# A minibinder against an Actinomycetota sortase

The binder covers a surface made of loops, short helices and a few strand residues on a sortase from Actinomycetota. Aromatic rings, prolines and aliphatic side chains lie there among polar side chains and exposed backbone groups. The binder has 65 residues and meets this surface with two helices and the loop between them.

Target sequence, which may be one domain of the protein: MRRVLALILLVSVTCTPQEVSAKPSAQQRKSIAIISIPRIKLISQVYVGVTNDIFDIGVGKWPGTPDPGEKGNLVLGGHRTSGSHPFKKINYLRSGDIVTLISQGKTHLYRVTGNQIVKPTALWITNPTLGATLTLFACHPLGQTTSRYVVRAVLTS

Starting binder sequence: QIPNIKSEEERREYERLKRELQARQRELEEKLAENGGMYDLPPELLEEVKEFQIRKRAFVSKFFR

Computed backbone of the complex, before any changes:
């Protein structure tokens, strides 16, 4: 009886780690940048895509948005509570904080300009911009999926 | 954000494309609601949002300078 219960408990525990993603495709697993945010002590890899397997291992770039340093709206998503949870403390970011993206050996600095809480389906946050901007998004409030926390920033160098 | 429009024909094209993009955005937002938001998109929806992103950037490039 105890050995059967222990085996059942072990199987249940091992089934929990299966939430860890399936492998990304070779294209989706290529890191295109490193993101660093000193305010929240974040350093993470950035990958193209917004699938669970990407969000399990890092920050995801919304497809069709520009590369770091380019004009337009670069859009990055990340988990707050699941996987690597790179954006757990995204709500600590304030106007003036620096987000650094290192891509192809070049460093790009973005300065935070504001934040807002939006619906989970607010596709408009991906809308192109004329200048070089950055949008970060994550679930809100912490531990829930009922809203998204959005941070906006502009390229400074 | 003032569009750079030089003729009535160009204004009609701008307004038509703007309406088409707004309609497509509403359709995609409904699909995102069925998916539970902007995370973990299935392959078909991921391709749809990529294509929509390309269309939005082309529209901005054409009319806003």

All structures and binding outcomes here are computational estimates, and none has been measured. Each round mutates the parent sequence, meaning the best design so far, and is judged against it.

## The binder loop

Round 1 makes D40→S, a predicted gain. The binder's aspartate hydrogen-bonds to the side chain and backbone of target N52, and its own backbone pairs with that of target V50. Serine still touches N52 and bonds to its side chain, but drops the other two bonds in this model, while binder Y39 gains a hydrogen bond to target H79. A small, neutral residue may let the loop settle more comfortably. S40 is carried forward.

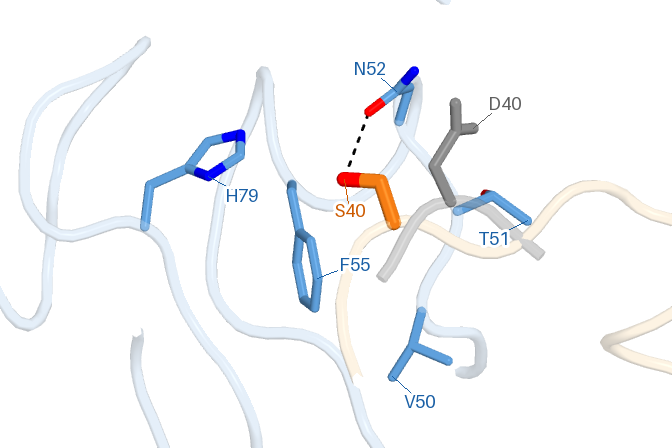
D40→S beside target V50, T51 and N52, with the old side chain gray, the new one orange and target residues blue. Each close-up shows one of several predicted models, with close polar atoms joined by dashes; the description keeps to bonds found in a majority of the models.

In round 2, M38→I is predicted to be very harmful. This loop methionine lies against target W62, A122, L123 and I125, with backbone hydrogen bonds to target P120 and R148. The isoleucine variant cannot be placed reliably on the target, so its contacts are unknown. Branching next to the backbone may be a poor fit here.

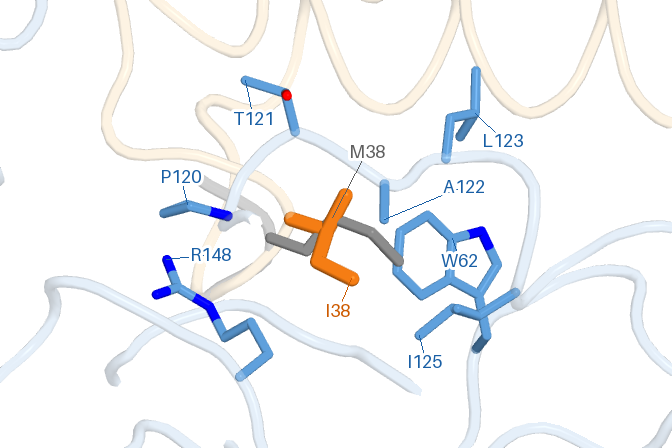
M38→I among target W62, A122, L123 and I125.

Round 3, M38→L, brings a large predicted loss. Leucine touches the same nonpolar residues, but the backbone bond to target R148 disappears. Binder L41 also loses its packing and backbone pairing with target V50, although binder S40 adds contacts nearby. Taken with the isoleucine result, this suggests that the loop needs methionine's flexible, unbranched shape as well as its hydrophobicity.

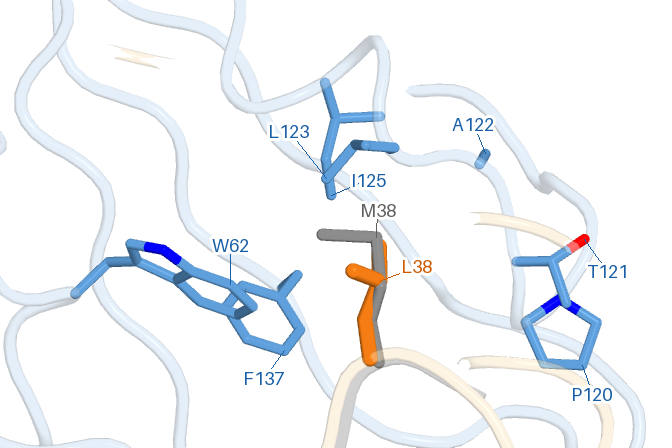
M38→L with target W62, P120, L123 and I125.

## The helices beside target L123

With E29→N in round 4, the design underperforms badly in silico. The glutamate, in the binder's first helix, only grazes target T121 and L123, and the variant yields no dependable model of the complex. Such marginal contacts do not explain the loss. Asparagine's weak preference for helices is one possible cause.

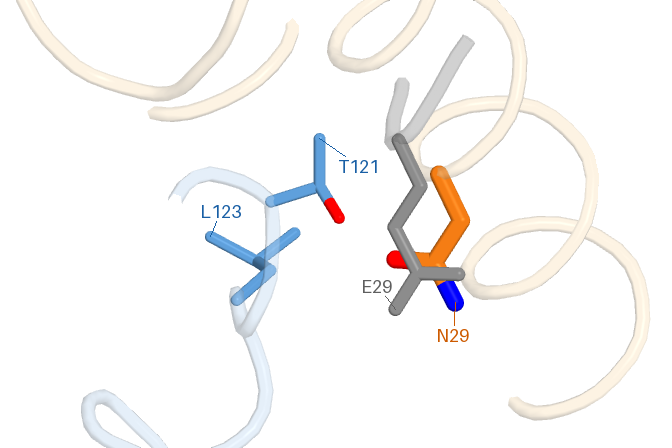
E29→N near target T121 and L123.

F52→L, in round 5, is predicted to be strongly harmful. From the binder's second helix, the phenylalanine rests on target L123, which the smaller leucine scarcely reaches. Binder E29 and V49 move into contact with L123, while binder M38 loses it and binder L41 stops packing against target V50. The ring probably supplies bulk that keeps this region seated.

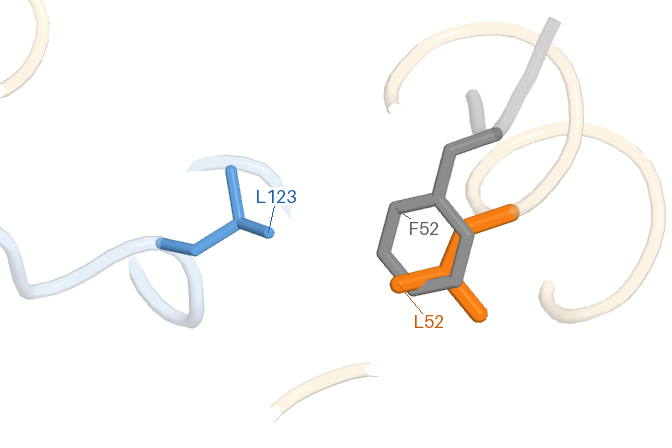
Binder F52→L opposite target L123.

## The loop near target F55 and H79

Round 6 combines Y39→R + R57→T for a large predicted loss. In the binder loop, tyrosine contacts target F55, H79 and C139, whereas arginine retains only C139. In the second helix, binder R57 bonds to the backbone of target G64 and lies along target P66 and P128, but threonine just brushes P128. Both sites give up contacts, so this round cannot assign the loss to either.

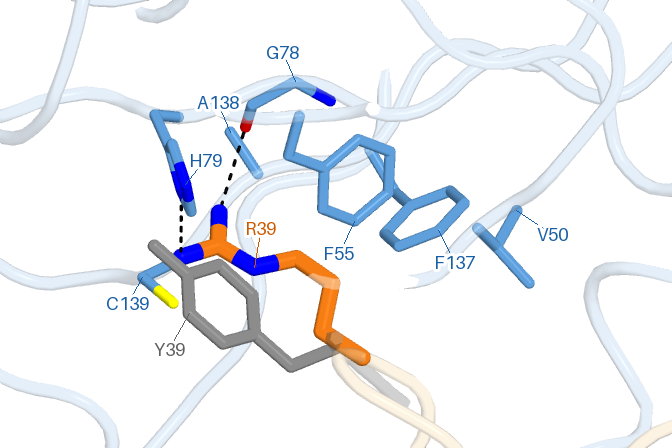
Y39→R with target F55, H79 and C139.

The round 7 pair, A33→P + S40→T, underperforms in silico. Threonine keeps the hydrogen bond to target N52 and adds packing against target T51 and F55. Proline, in the first helix, loses alanine's faint contact with target T121, and binder L46 and F52 come away from target P63 and L123, respectively. Proline may distort the helix, but neither mutation is tested alone.

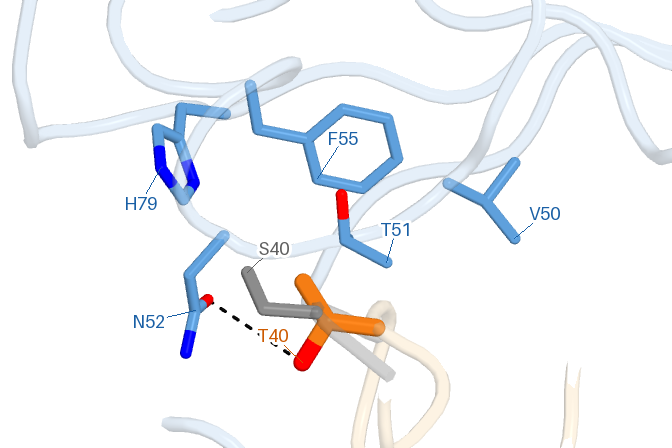
S40→T beside target T51, N52 and F55.

Y39→H gives a large predicted loss in round 8. Histidine stays against target F55 but loses tyrosine's contacts with target H79 and C139, including the hydrogen bond. The backbone pairing of binder L41 with target V50 also goes. A smaller, more polar ring seems to fill this site poorly.

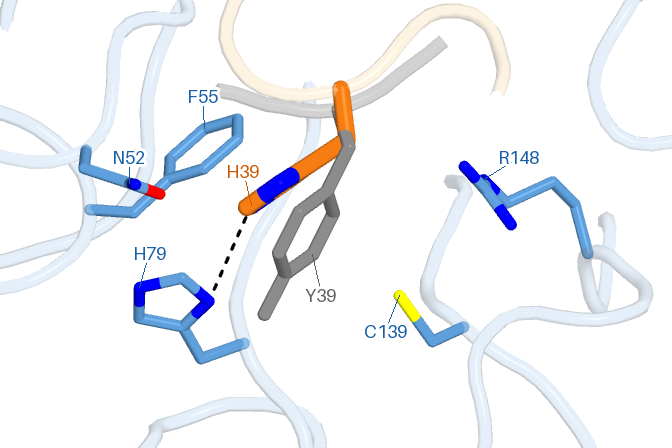
Y39→H near target F55, H79 and C139.

Round 9 tries Y39→M, which is predicted to be helpful. Methionine gives up the hydrogen bond to target H79, still packs against target F55 and H79, and reaches the target's strand residues G78, F137 and A138. Across the variants at this position, nonpolar fit appears to matter more than a ring or a hydrogen bond. M39 joins the parent sequence.

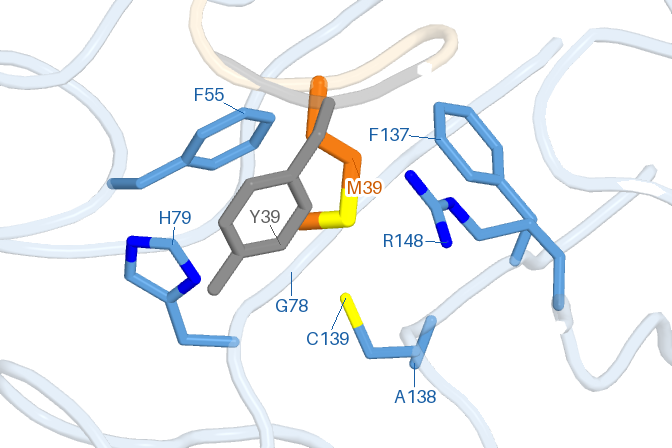
Y39→M among target F55, G78, H79, F137 and A138.

## The second helix

In round 10, K56→E underperforms by a wide margin in silico. The binder's lysine hydrogen-bonds to target T126 and N127 and leans on target P128. Glutamate keeps only the P128 contact, and binder L41 loses its hold on target V50. The site probably favors a hydrogen-bond donor, a role that a carboxylate cannot fill.

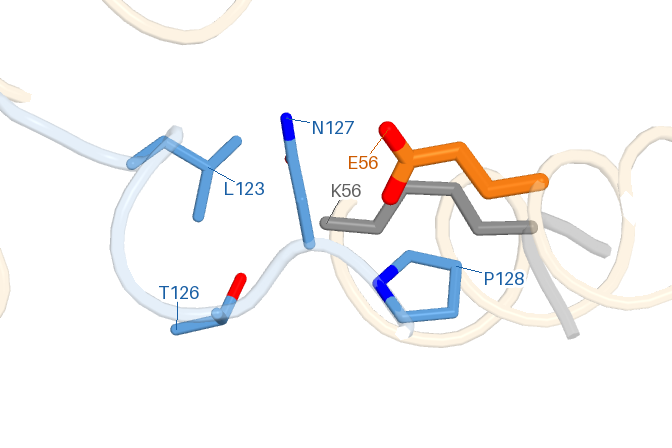
K56→E beside target T126, N127 and P128.

L46→Q + Q53→T, in round 11, outperforms the parent sequence in silico. Binder L46 touches only target P63. Glutamine preserves that contact, packs against target V50 and T51, and hydrogen-bonds to their backbones. At binder position 53, threonine gives up the bonds to target T126 but keeps a bond to target W62 and the packing on target W62, G64 and T65. Satisfying exposed backbone groups is a plausible benefit, although the two mutations are not tested separately. Both are carried forward.

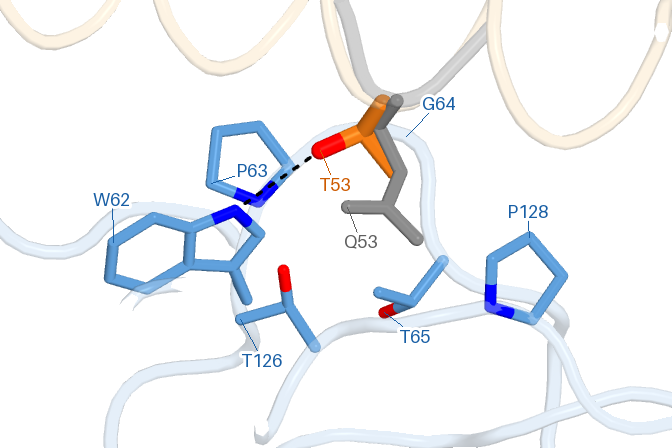
Q53→T with target W62, G64, T65 and T126.

## Both helices and the start of the loop

Round 12, L32→M + G36→Q, is predicted to be harmless, with no clear gain. In the first helix, methionine covers target T121 and L123 as leucine does. Glutamine loses the loop glycine's backbone bond to target R148, but the backbones of binder G37 and M38 bond to it instead. That may help offset the contacts M38 loses with target W62, P120 and A122. The parent sequence stays as it is.

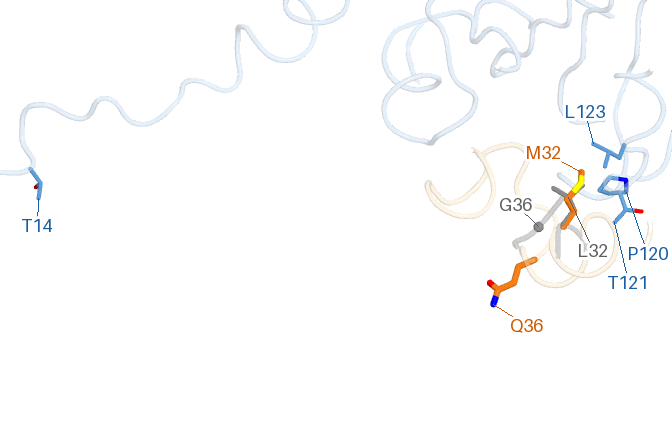
L32→M + G36→Q near target P120, T121 and L123.

A predicted loss follows L28→F + K50→L in round 13. Phenylalanine in the first helix keeps leucine's contact with target L123, while the new leucine in the second helix keeps lysine's contact with target P63 and adds target W62. Elsewhere, binder L32 leaves L123, and the loop loses backbone bonds to target P120 and R148. The loop appears to shift, but this round alone cannot show which mutation is responsible.

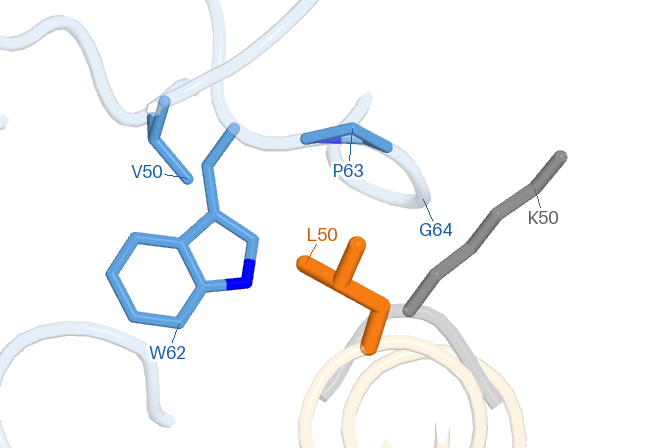
Binder K50→L with target V50, W62 and P63.

Round 14 makes K50→L alone, and the design performs about the same in silico. Leucine rests on target P63 just as lysine does, so the charge seems dispensable. The previous loss therefore probably comes from L28→F, alone or in combination, perhaps through crowding at target L123. The parent sequence retains K50.

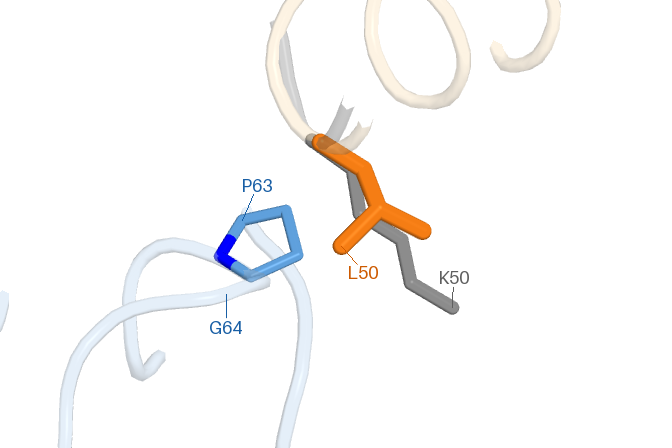
Binder K50→L beside target P63 and G64.

E29→I, in round 15, brings neither a predicted gain nor a loss and is not kept. Like glutamate, isoleucine only skims target T121 and L123. This binder position apparently needs no negative charge, which suggests that the earlier loss reflects something particular to asparagine.

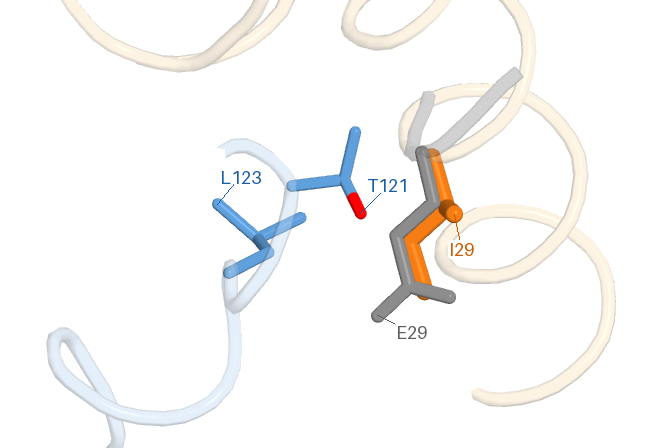
E29→I opposite target T121 and L123.

In round 16, R57→A is predicted to be harmless but offers no advantage, so R57 stays. Alanine loses the bond to the backbone of target G64 and the packing on target T65 and P66, and it hardly reaches target P128. Binder I54 now meets G64, which may compensate. Although the parent sequence has changed since round 6, this tolerance makes Y39→R the likelier cause of that loss.

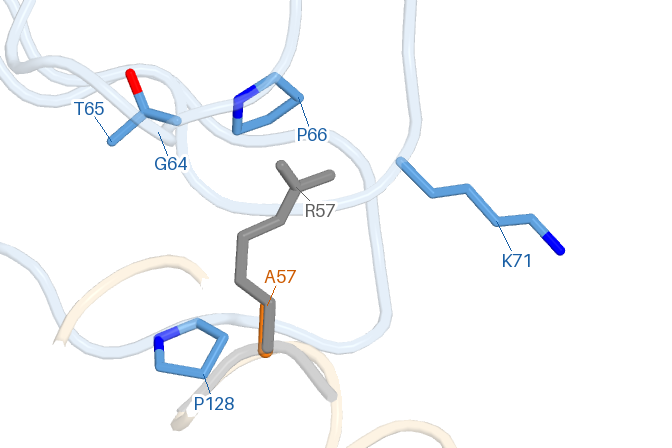
R57→A with target G64, T65, P66 and P128.

Round 17 introduces G36→L, which roughly matches the parent sequence in silico and is not adopted. This loop position bonds to target R148 through its backbone with either residue. The added side chain finds no steady partner on the target, which probably explains its lack of effect.

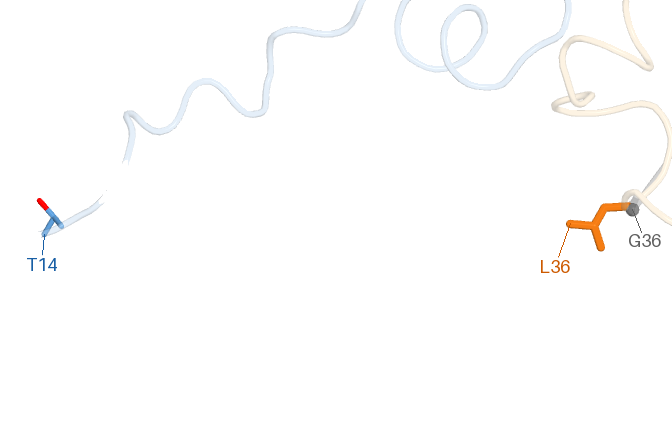
G36→L shown with target T14.

A33→L leaves the prediction essentially unchanged in round 18. Leucine extends from the first helix to pack against target T121, which alanine only grazes. That extra contact seems to contribute little, and the parent sequence keeps A33.

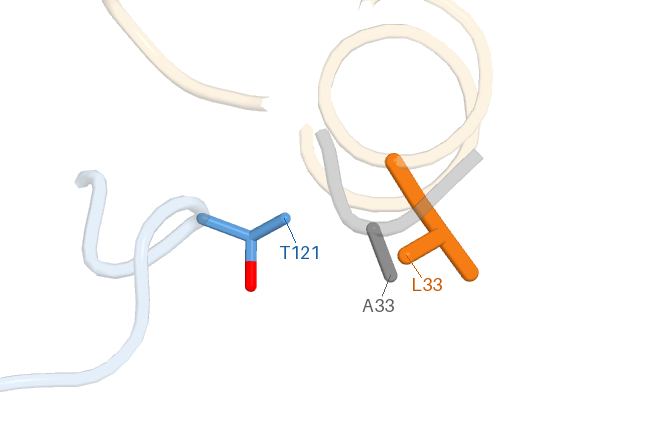
A33→L beside target T121.

## The whole interface

The best design is the one from round 11, carrying Y39→M + D40→S + L46→Q + Q53→T. It shows a large predicted gain over the start, and its interface is modelled with confidence.

Final binder sequence: QIPNIKSEEERREYERLKRELQARQRELEEKLAENGGMMSLPPELQEEVKEFTIRKRAFVSKFFR

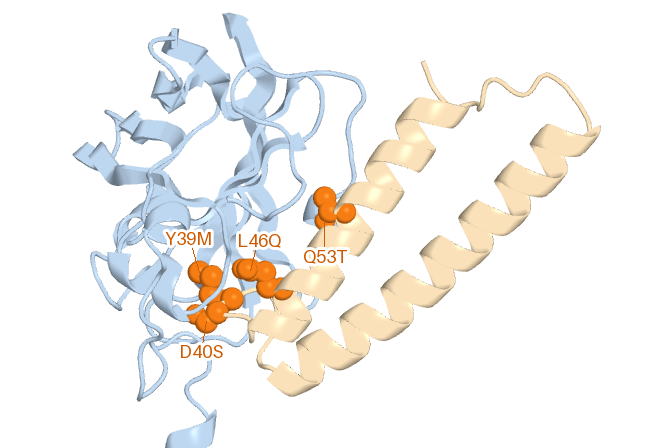
The final complex, with the target pale blue, the binder pale orange and the side chains that differ from the start as orange spheres.

The predictions favor a binder loop anchored by flexible, nonpolar side chains. Binder M38 fits against target W62, A122, L123 and I125, and binder M39 lies among target F55, H79, F137, A138 and C139. Next to them, a small polar residue at binder position 40 bonds to target N52, while the loop backbone pairs with target V50.

Along the binder's second helix, the predictions favor aromatic bulk at position 52 against target L123 and a donor such as lysine at position 56 for target T126 and N127. Binder Q46 and T53 are favored as a pair, bonding to the backbone of target V50 and T51 and to target W62, respectively. Binder positions 29, 32, 33, 36, 50 and 57 each accept at least one substitution with little predicted effect.

The changes to avoid, on these predictions, are branched residues at binder position 38, histidine and probably arginine at 39, a smaller aliphatic residue at 52, an acid at 56 and asparagine at 29. Phenylalanine at 28 and the combination of proline at 33 with threonine at 40 are also suspect, although that evidence comes only from paired mutations.